# Designing a minibinder against a serine protease inhibitor from Agaricales

The target is a serine protease inhibitor from Agaricales.

Target sequence: MSLESGPYTIRNGGRAIGRAQREDRSLRPKGVFVLPPDVEPPVFDIEKLDSGNYTIKAKGAPTTQINNLVFALLIEEERAEKWQIVHIPQHGRHKYIIQANDQVNGWVAPEDPEQQILSRPLIIFPSEPPQYPPNEIFEIIPVYN

Starting binder sequence: NLEPLSAEEQKYLDDFFKYVDSPKKRREFREAMKKAKKVEKNGVLYYRVEMPNGKVILLPIARLKR

Every structure and outcome here is a computed prediction, and no binding has been measured.

## Design 1: R26M/Y47M

In the modelled complex, the R26M/Y47M variant binds far less favorably than the starting design and has no reliable placement. The binder's Arg26, in helix 2, normally forms a salt bridge with the target's Glu136, hydrogen bonds to Asn135 and the Pro121 backbone, and rests against Val108 and Ile123. The binder's Tyr47, in strand 2, covers the target's Phe125 and Pro126. Methionine offers neither arginine's charge nor tyrosine's flat ring, so either loss could be responsible.

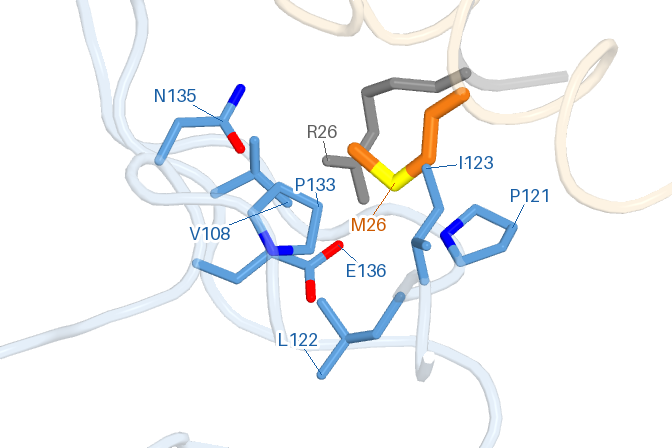
R26M laid onto the earlier design's pose near the target's Pro121, Ile123, Asn135 and Glu136, with the old side chain gray, the new one orange and target residues blue. In every panel, a dashed line is a polar contact in that particular model; some don't hold up in repeat predictions, and the text doesn't count them.

## Design 2: R26H/A62V

Between the starting design and the R26H/A62V variant, the better predicted binder is the starting design. The variant's position on the target is uncertain. Histidine is shorter than arginine and mostly uncharged, so it probably cannot sustain the salt bridge to the target's Glu136. The binder's Ala62, in strand 3, only grazes Glu128. That makes Arg26 the likelier loss, although the changes are not tested separately.

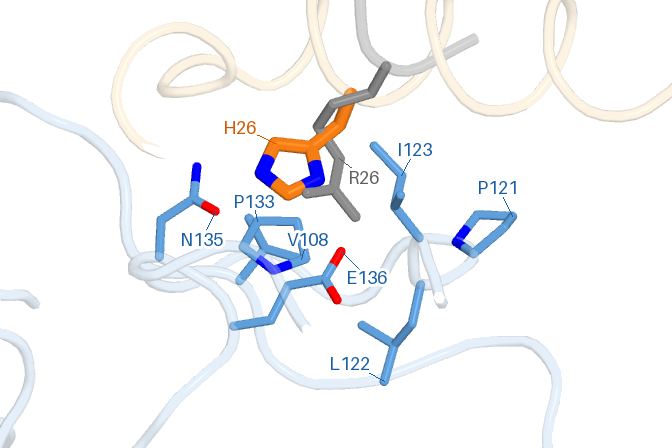
R26H beside the target's Pro121, Ile123, Asn135 and Glu136.

## Design 3: A62K

Introducing A62K raises the binder's predicted affinity. Like the alanine before it, Lys62 hardly meets the target's Glu128, so the local contacts do not explain the gain. The differences lie elsewhere: the binder's Leu5 gains a backbone hydrogen bond with Glu128, Lys18 meets Pro134, and Gln10 settles against Pro129 while losing its hydrogen bond to Gln131. A62K is carried forward.

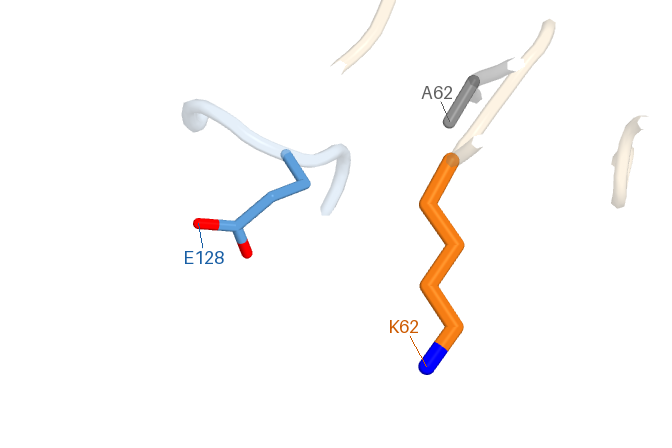
A62K next to the target's Glu128.

## Design 4: L59V

With L59V included, the binder is expected to fall far behind the best design so far, and no dependable complex emerges. The binder's Leu59, in strand 3, presses against the target's Phe125. Valine is also hydrophobic, but it is shorter and branches closer to the backbone, so it may not reach the ring.

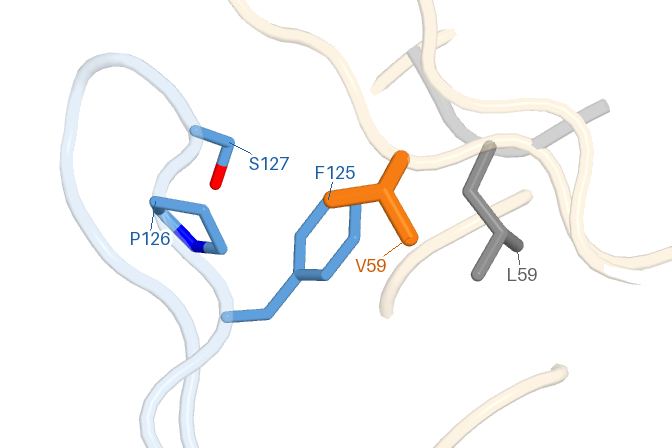
L59V laid onto the earlier design's pose near the target's Phe125, Pro126 and Ser127.

## Design 5: L59I

In the computed complex, the L59I variant binds much less favorably than the best design so far, again without a clear placement. Isoleucine has leucine's volume but branches early, as valine does. Taken together, these two designs suggest that the contact with the target's Phe125 depends on shape as well as hydrophobicity.

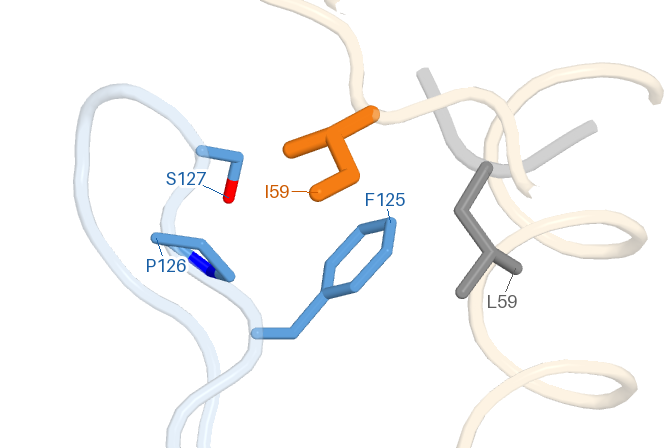
L59I near the target's Phe125, Pro126 and Ser127.

## Design 6: F17L

Of the best design so far and the F17L variant, the former is predicted to bind far better. The variant cannot be positioned reliably. The binder's Phe17, in helix 1, lies against the target's Phe125, Gln131 and Pro133. An aromatic face suits both a neighboring aromatic ring and a proline, and the smaller leucine probably cannot cover the same surface.

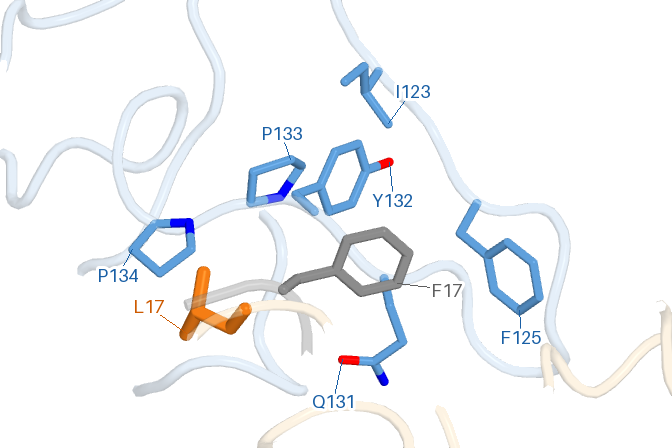
F17L laid onto the earlier design's pose near the target's Phe125, Gln131 and Pro133.

## Design 7: D14F

Introducing D14F increases the predicted affinity. The binder's Asp14, in helix 1, only brushes the target's His91 and Gln131, whereas Phe14 sits against His91 and Pro134. The binder's Gln10 also recovers its hydrogen bond to Gln131, while Phe17 loses touch with that residue. The gain could come from the added packing or from removing a charge that is costly to keep near the interface. D14F joins A62K in the best design so far.

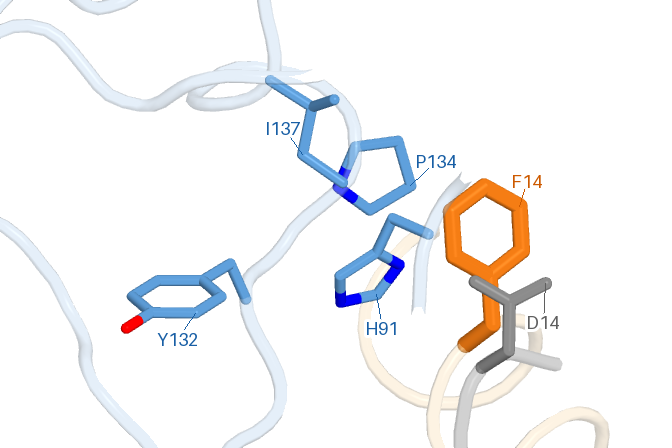
D14F beside the target's His91, Pro134 and Ile137.

## Design 8: L13Y

As long as L13Y is present, the binder is expected to do far worse than the best design so far, and its place on the target becomes unclear. The binder's Leu13, in helix 1, fits against the target's Phe125 and Gln131. Tyrosine brings a larger, rigid ring and a polar hydroxyl, which may be too much for a space that suits a compact hydrophobic side chain.

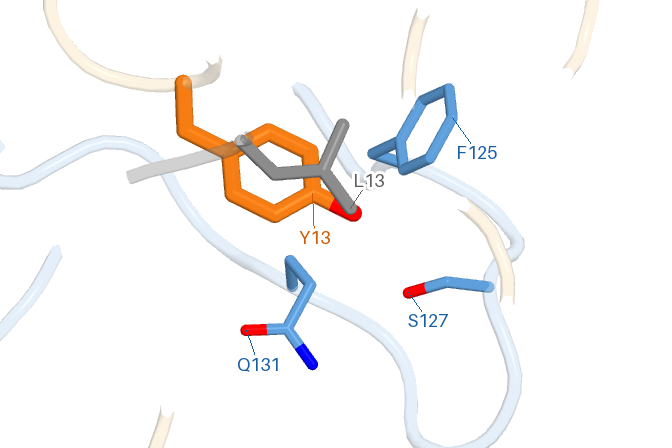
L13Y near the target's Phe125, Ser127 and Gln131.

## Design 9: P4N/L59F

When modelled with the target, the P4N/L59F variant binds far less favorably than the best design so far, with no trustworthy arrangement. The binder's Pro4, in the N-terminal loop, leans on the target's Glu128, and asparagine may loosen that loop. Phenylalanine at position 59 could crowd the target's Phe125. This fits the position's earlier sensitivity to shape, but P4N may contribute too.

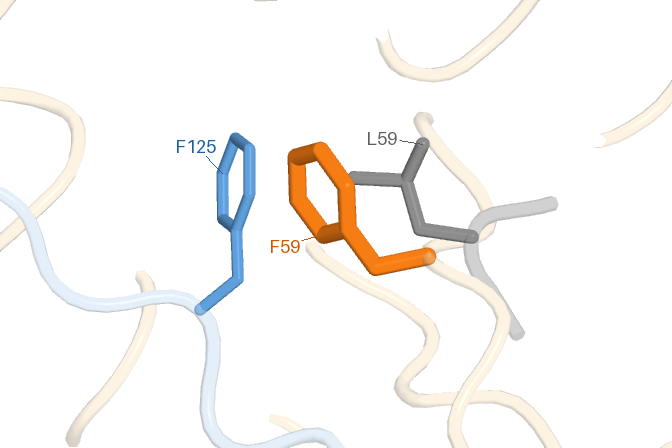
L59F beside the target's Phe125.

## Design 10: F17Y/F29I

Between the best design so far and the F17Y/F29I variant, the former is by far the better predicted binder. The variant's binding mode is unresolved. F17Y adds a hydroxyl to the ring that meets the target's Phe125 and Pro133, where it may lack room or a partner. F29I removes the helix 2 ring that rests on the target's Ile123. Either change could disturb the packing.

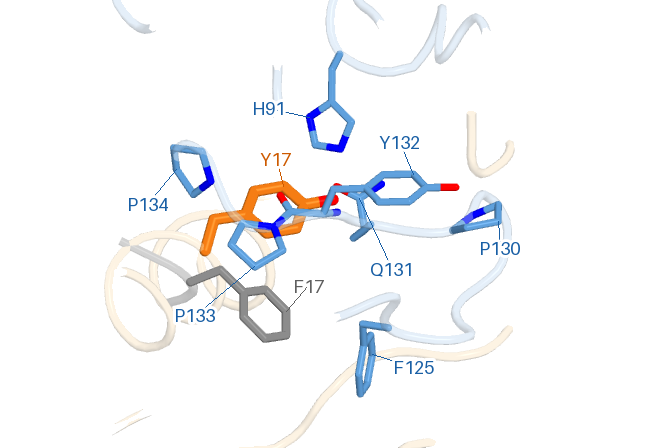
F17Y laid onto the earlier design's pose near the target's Phe125, Gln131 and Pro133.

## Design 11: F17K

Introducing F17K sharply lowers the predicted affinity and leaves the complex poorly defined. A flexible, charged chain replaces the ring lying against the target's Phe125 and Pro133, neither of which offers a countercharge. Since even hydrophobic leucine fares badly here, the missing ring probably matters as well as the added charge.

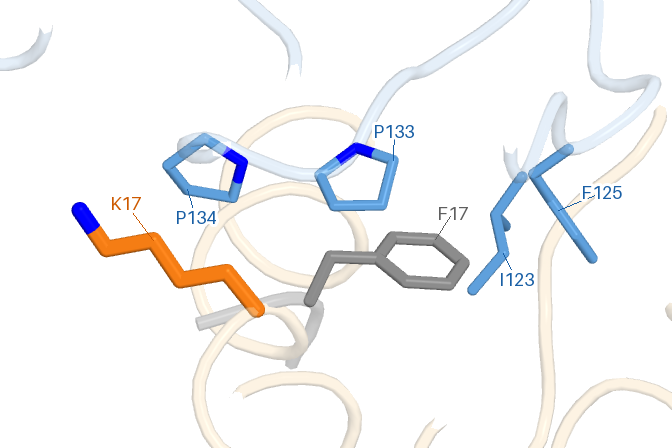
F17K laid onto the earlier design's pose near the target's Ile123, Phe125 and Pro133.

## Design 12: L13E

With L13E, the binder is expected to trail the best design so far by a wide margin, and it finds no convincing placement. Glutamate puts a water-loving carboxylate where leucine meets the target's Phe125 and Gln131. Along with the tyrosine result, this suggests that position 13 needs a nonpolar side chain of moderate size.

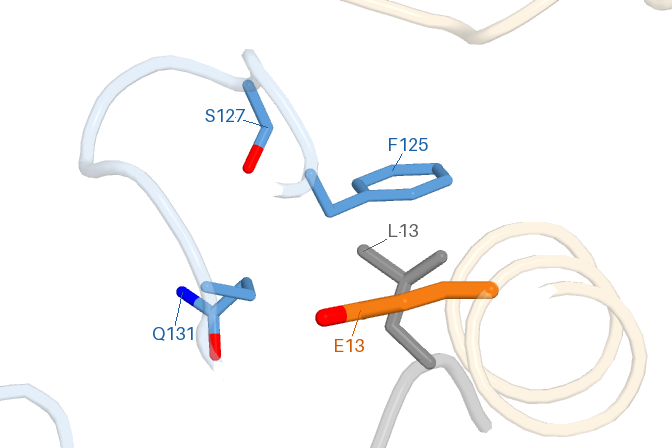
L13E near the target's Phe125, Ser127 and Gln131.

## Design 13: Q10Y/K62A

In the modelled complex, the Q10Y/K62A variant binds more favorably than the best design so far. The binder's Gln10, in helix 1, touches the target's Pro129 and hydrogen bonds to Gln131. Tyr10 spreads across Gln90, Pro129, Pro130 and Gln131, with hydrogen bonds to Gln90, His91, Gln131 and the Pro130 backbone. Its own backbone also bonds to Gln131, and the binder's Phe14 and Phe17 both gain contact with that residue.

Tyrosine plausibly suits this patch because its ring can cover prolines while its hydroxyl reaches polar groups. Position 62, restored to alanine, still only skims the target's Glu128. The contacts point toward Tyr10, but this design does not isolate it. Both changes are kept alongside D14F.

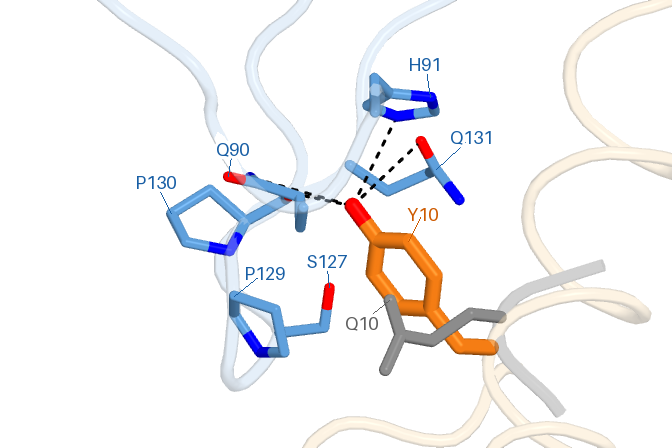
Q10Y among the target's Gln90, His91, Pro129, Pro130 and Gln131.

## Design 14: Y10H

Of the best design so far and the Y10H variant, the stronger predicted binder is the former. His10 keeps the contact with the target's Pro129 and the hydrogen bonds to Gln131, but loses Gln90, His91 and Pro130. The binder's Phe14 and Phe17 also slip away from Gln131, and Lys18 from Pro134. This single change supports a role for tyrosine itself, probably through its longer reach.

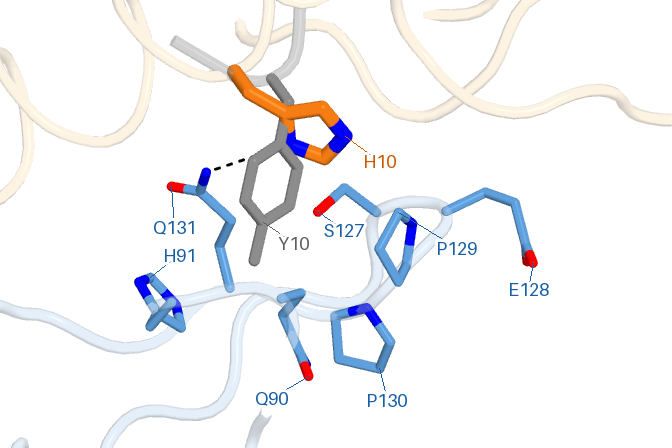
Y10H near the target's Gln90, His91, Pro129, Pro130 and Gln131.

## Design 15: Y10V/L59I

Introducing Y10V/L59I greatly reduces the predicted affinity, and the binder cannot be placed with confidence. Valine lacks the ring and hydroxyl with which Tyr10 engages the target's Gln90, His91 and Pro130. However, L59I, beside the target's Phe125, is already very damaging alone in design 5, so the cost of Y10V cannot be read from this result.

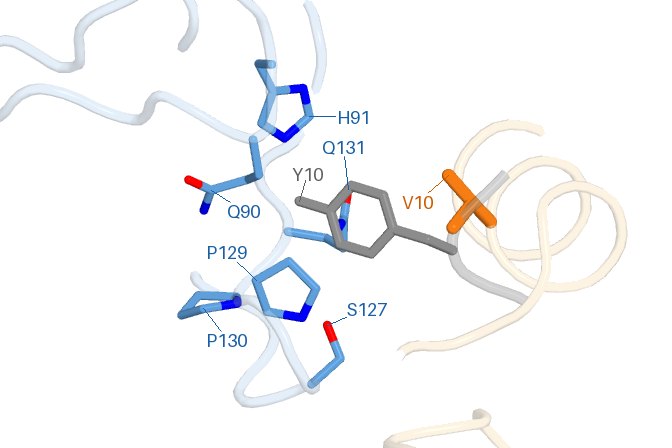
Y10V near the target's Gln90, His91, Pro130 and Gln131.

## Design 16: V20F/L59V

As long as it carries V20F/L59V, the binder is expected to fall well short of the best design so far, with no settled position. The binder's Val20, in the loop after helix 1, lightly touches the target's Ile123, Pro133 and Asn135. Phenylalanine could fill that space or overfill it. Because L59V alone causes a large predicted loss in design 4, probably by spoiling the fit against the target's Phe125, V20F remains an open question.

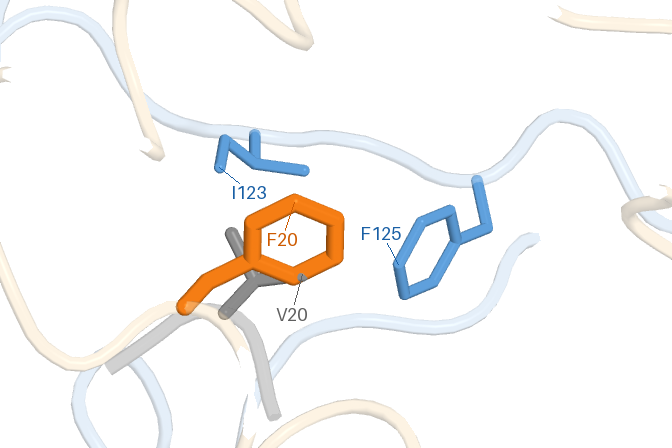
V20F near the target's Ile123 and Phe125.

## Design 17: F14T

In the computed complex, the F14T variant binds about as favorably as the best design so far. Thr14 gives up packing on the target's His91, Gln131 and Pro134 and hydrogen bonds to Gln131 instead. The binder's Tyr10 loses its hydrogen bonds to Gln131, and Lys18 leaves Pro134. A ring at position 14 therefore appears optional, at least with Tyr10 present, and the earlier gain from D14F may partly reflect removing aspartate. Phe14 is retained.

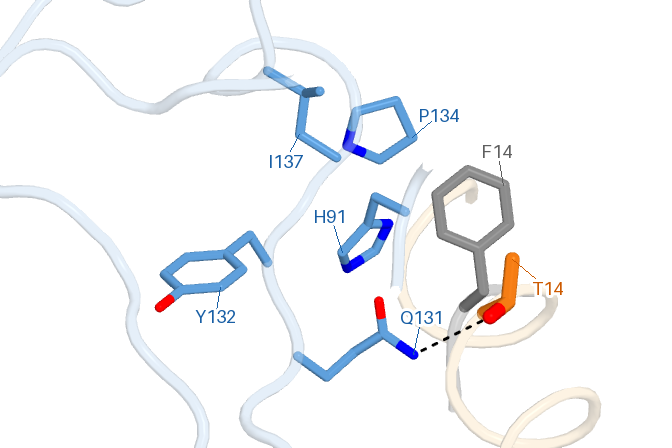
F14T near the target's His91, Gln131 and Pro134.

## The final design

The best design overall is design 13, which differs from the start by Q10Y/D14F. Its interface is modelled with confidence, and it is predicted to bind far better than the starting design.

Final binder sequence: NLEPLSAEEYKYLFDFFKYVDSPKKRREFREAMKKAKKVEKNGVLYYRVEMPNGKVILLPIARLKR

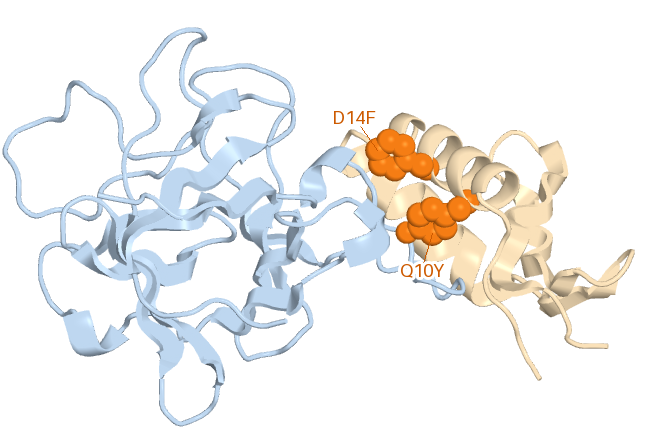
The whole final complex, with the target pale blue, the binder pale orange and the side chains that differ from the start as orange spheres.

## What this target wants from a binder

The predictions favor a closely fitted hydrophobic surface around the target's Phe125, formed by the binder's Leu13, Phe17, Met33, Tyr47 and Leu59. They argue for keeping leucine at 13 and 59 and phenylalanine at 17. Avoid charge at 13 or 17, extra bulk at 13, a smaller side chain at 17, and valine or isoleucine at 59.

At the patch formed by the target's Gln90, His91 and Pro129 through Gln131, they favor tyrosine at binder position 10, which combines broad packing with hydrogen bonds. Neighboring position 14 appears more tolerant: phenylalanine is preferred to aspartate, and threonine does about as well as phenylalanine.

Around the target's Ile123 and Glu136, the models support keeping the binder's long, positive Arg26 and aromatic Phe29, although each is changed only alongside another residue. The binder's Arg30 bonds to the backbone of the target's Leu122, while Leu5 and Ile61 pair backbone to backbone with Glu128. These contacts look worth preserving but are untested. Position 62 makes little direct contact, and the design the predictions favor most has its original alanine there.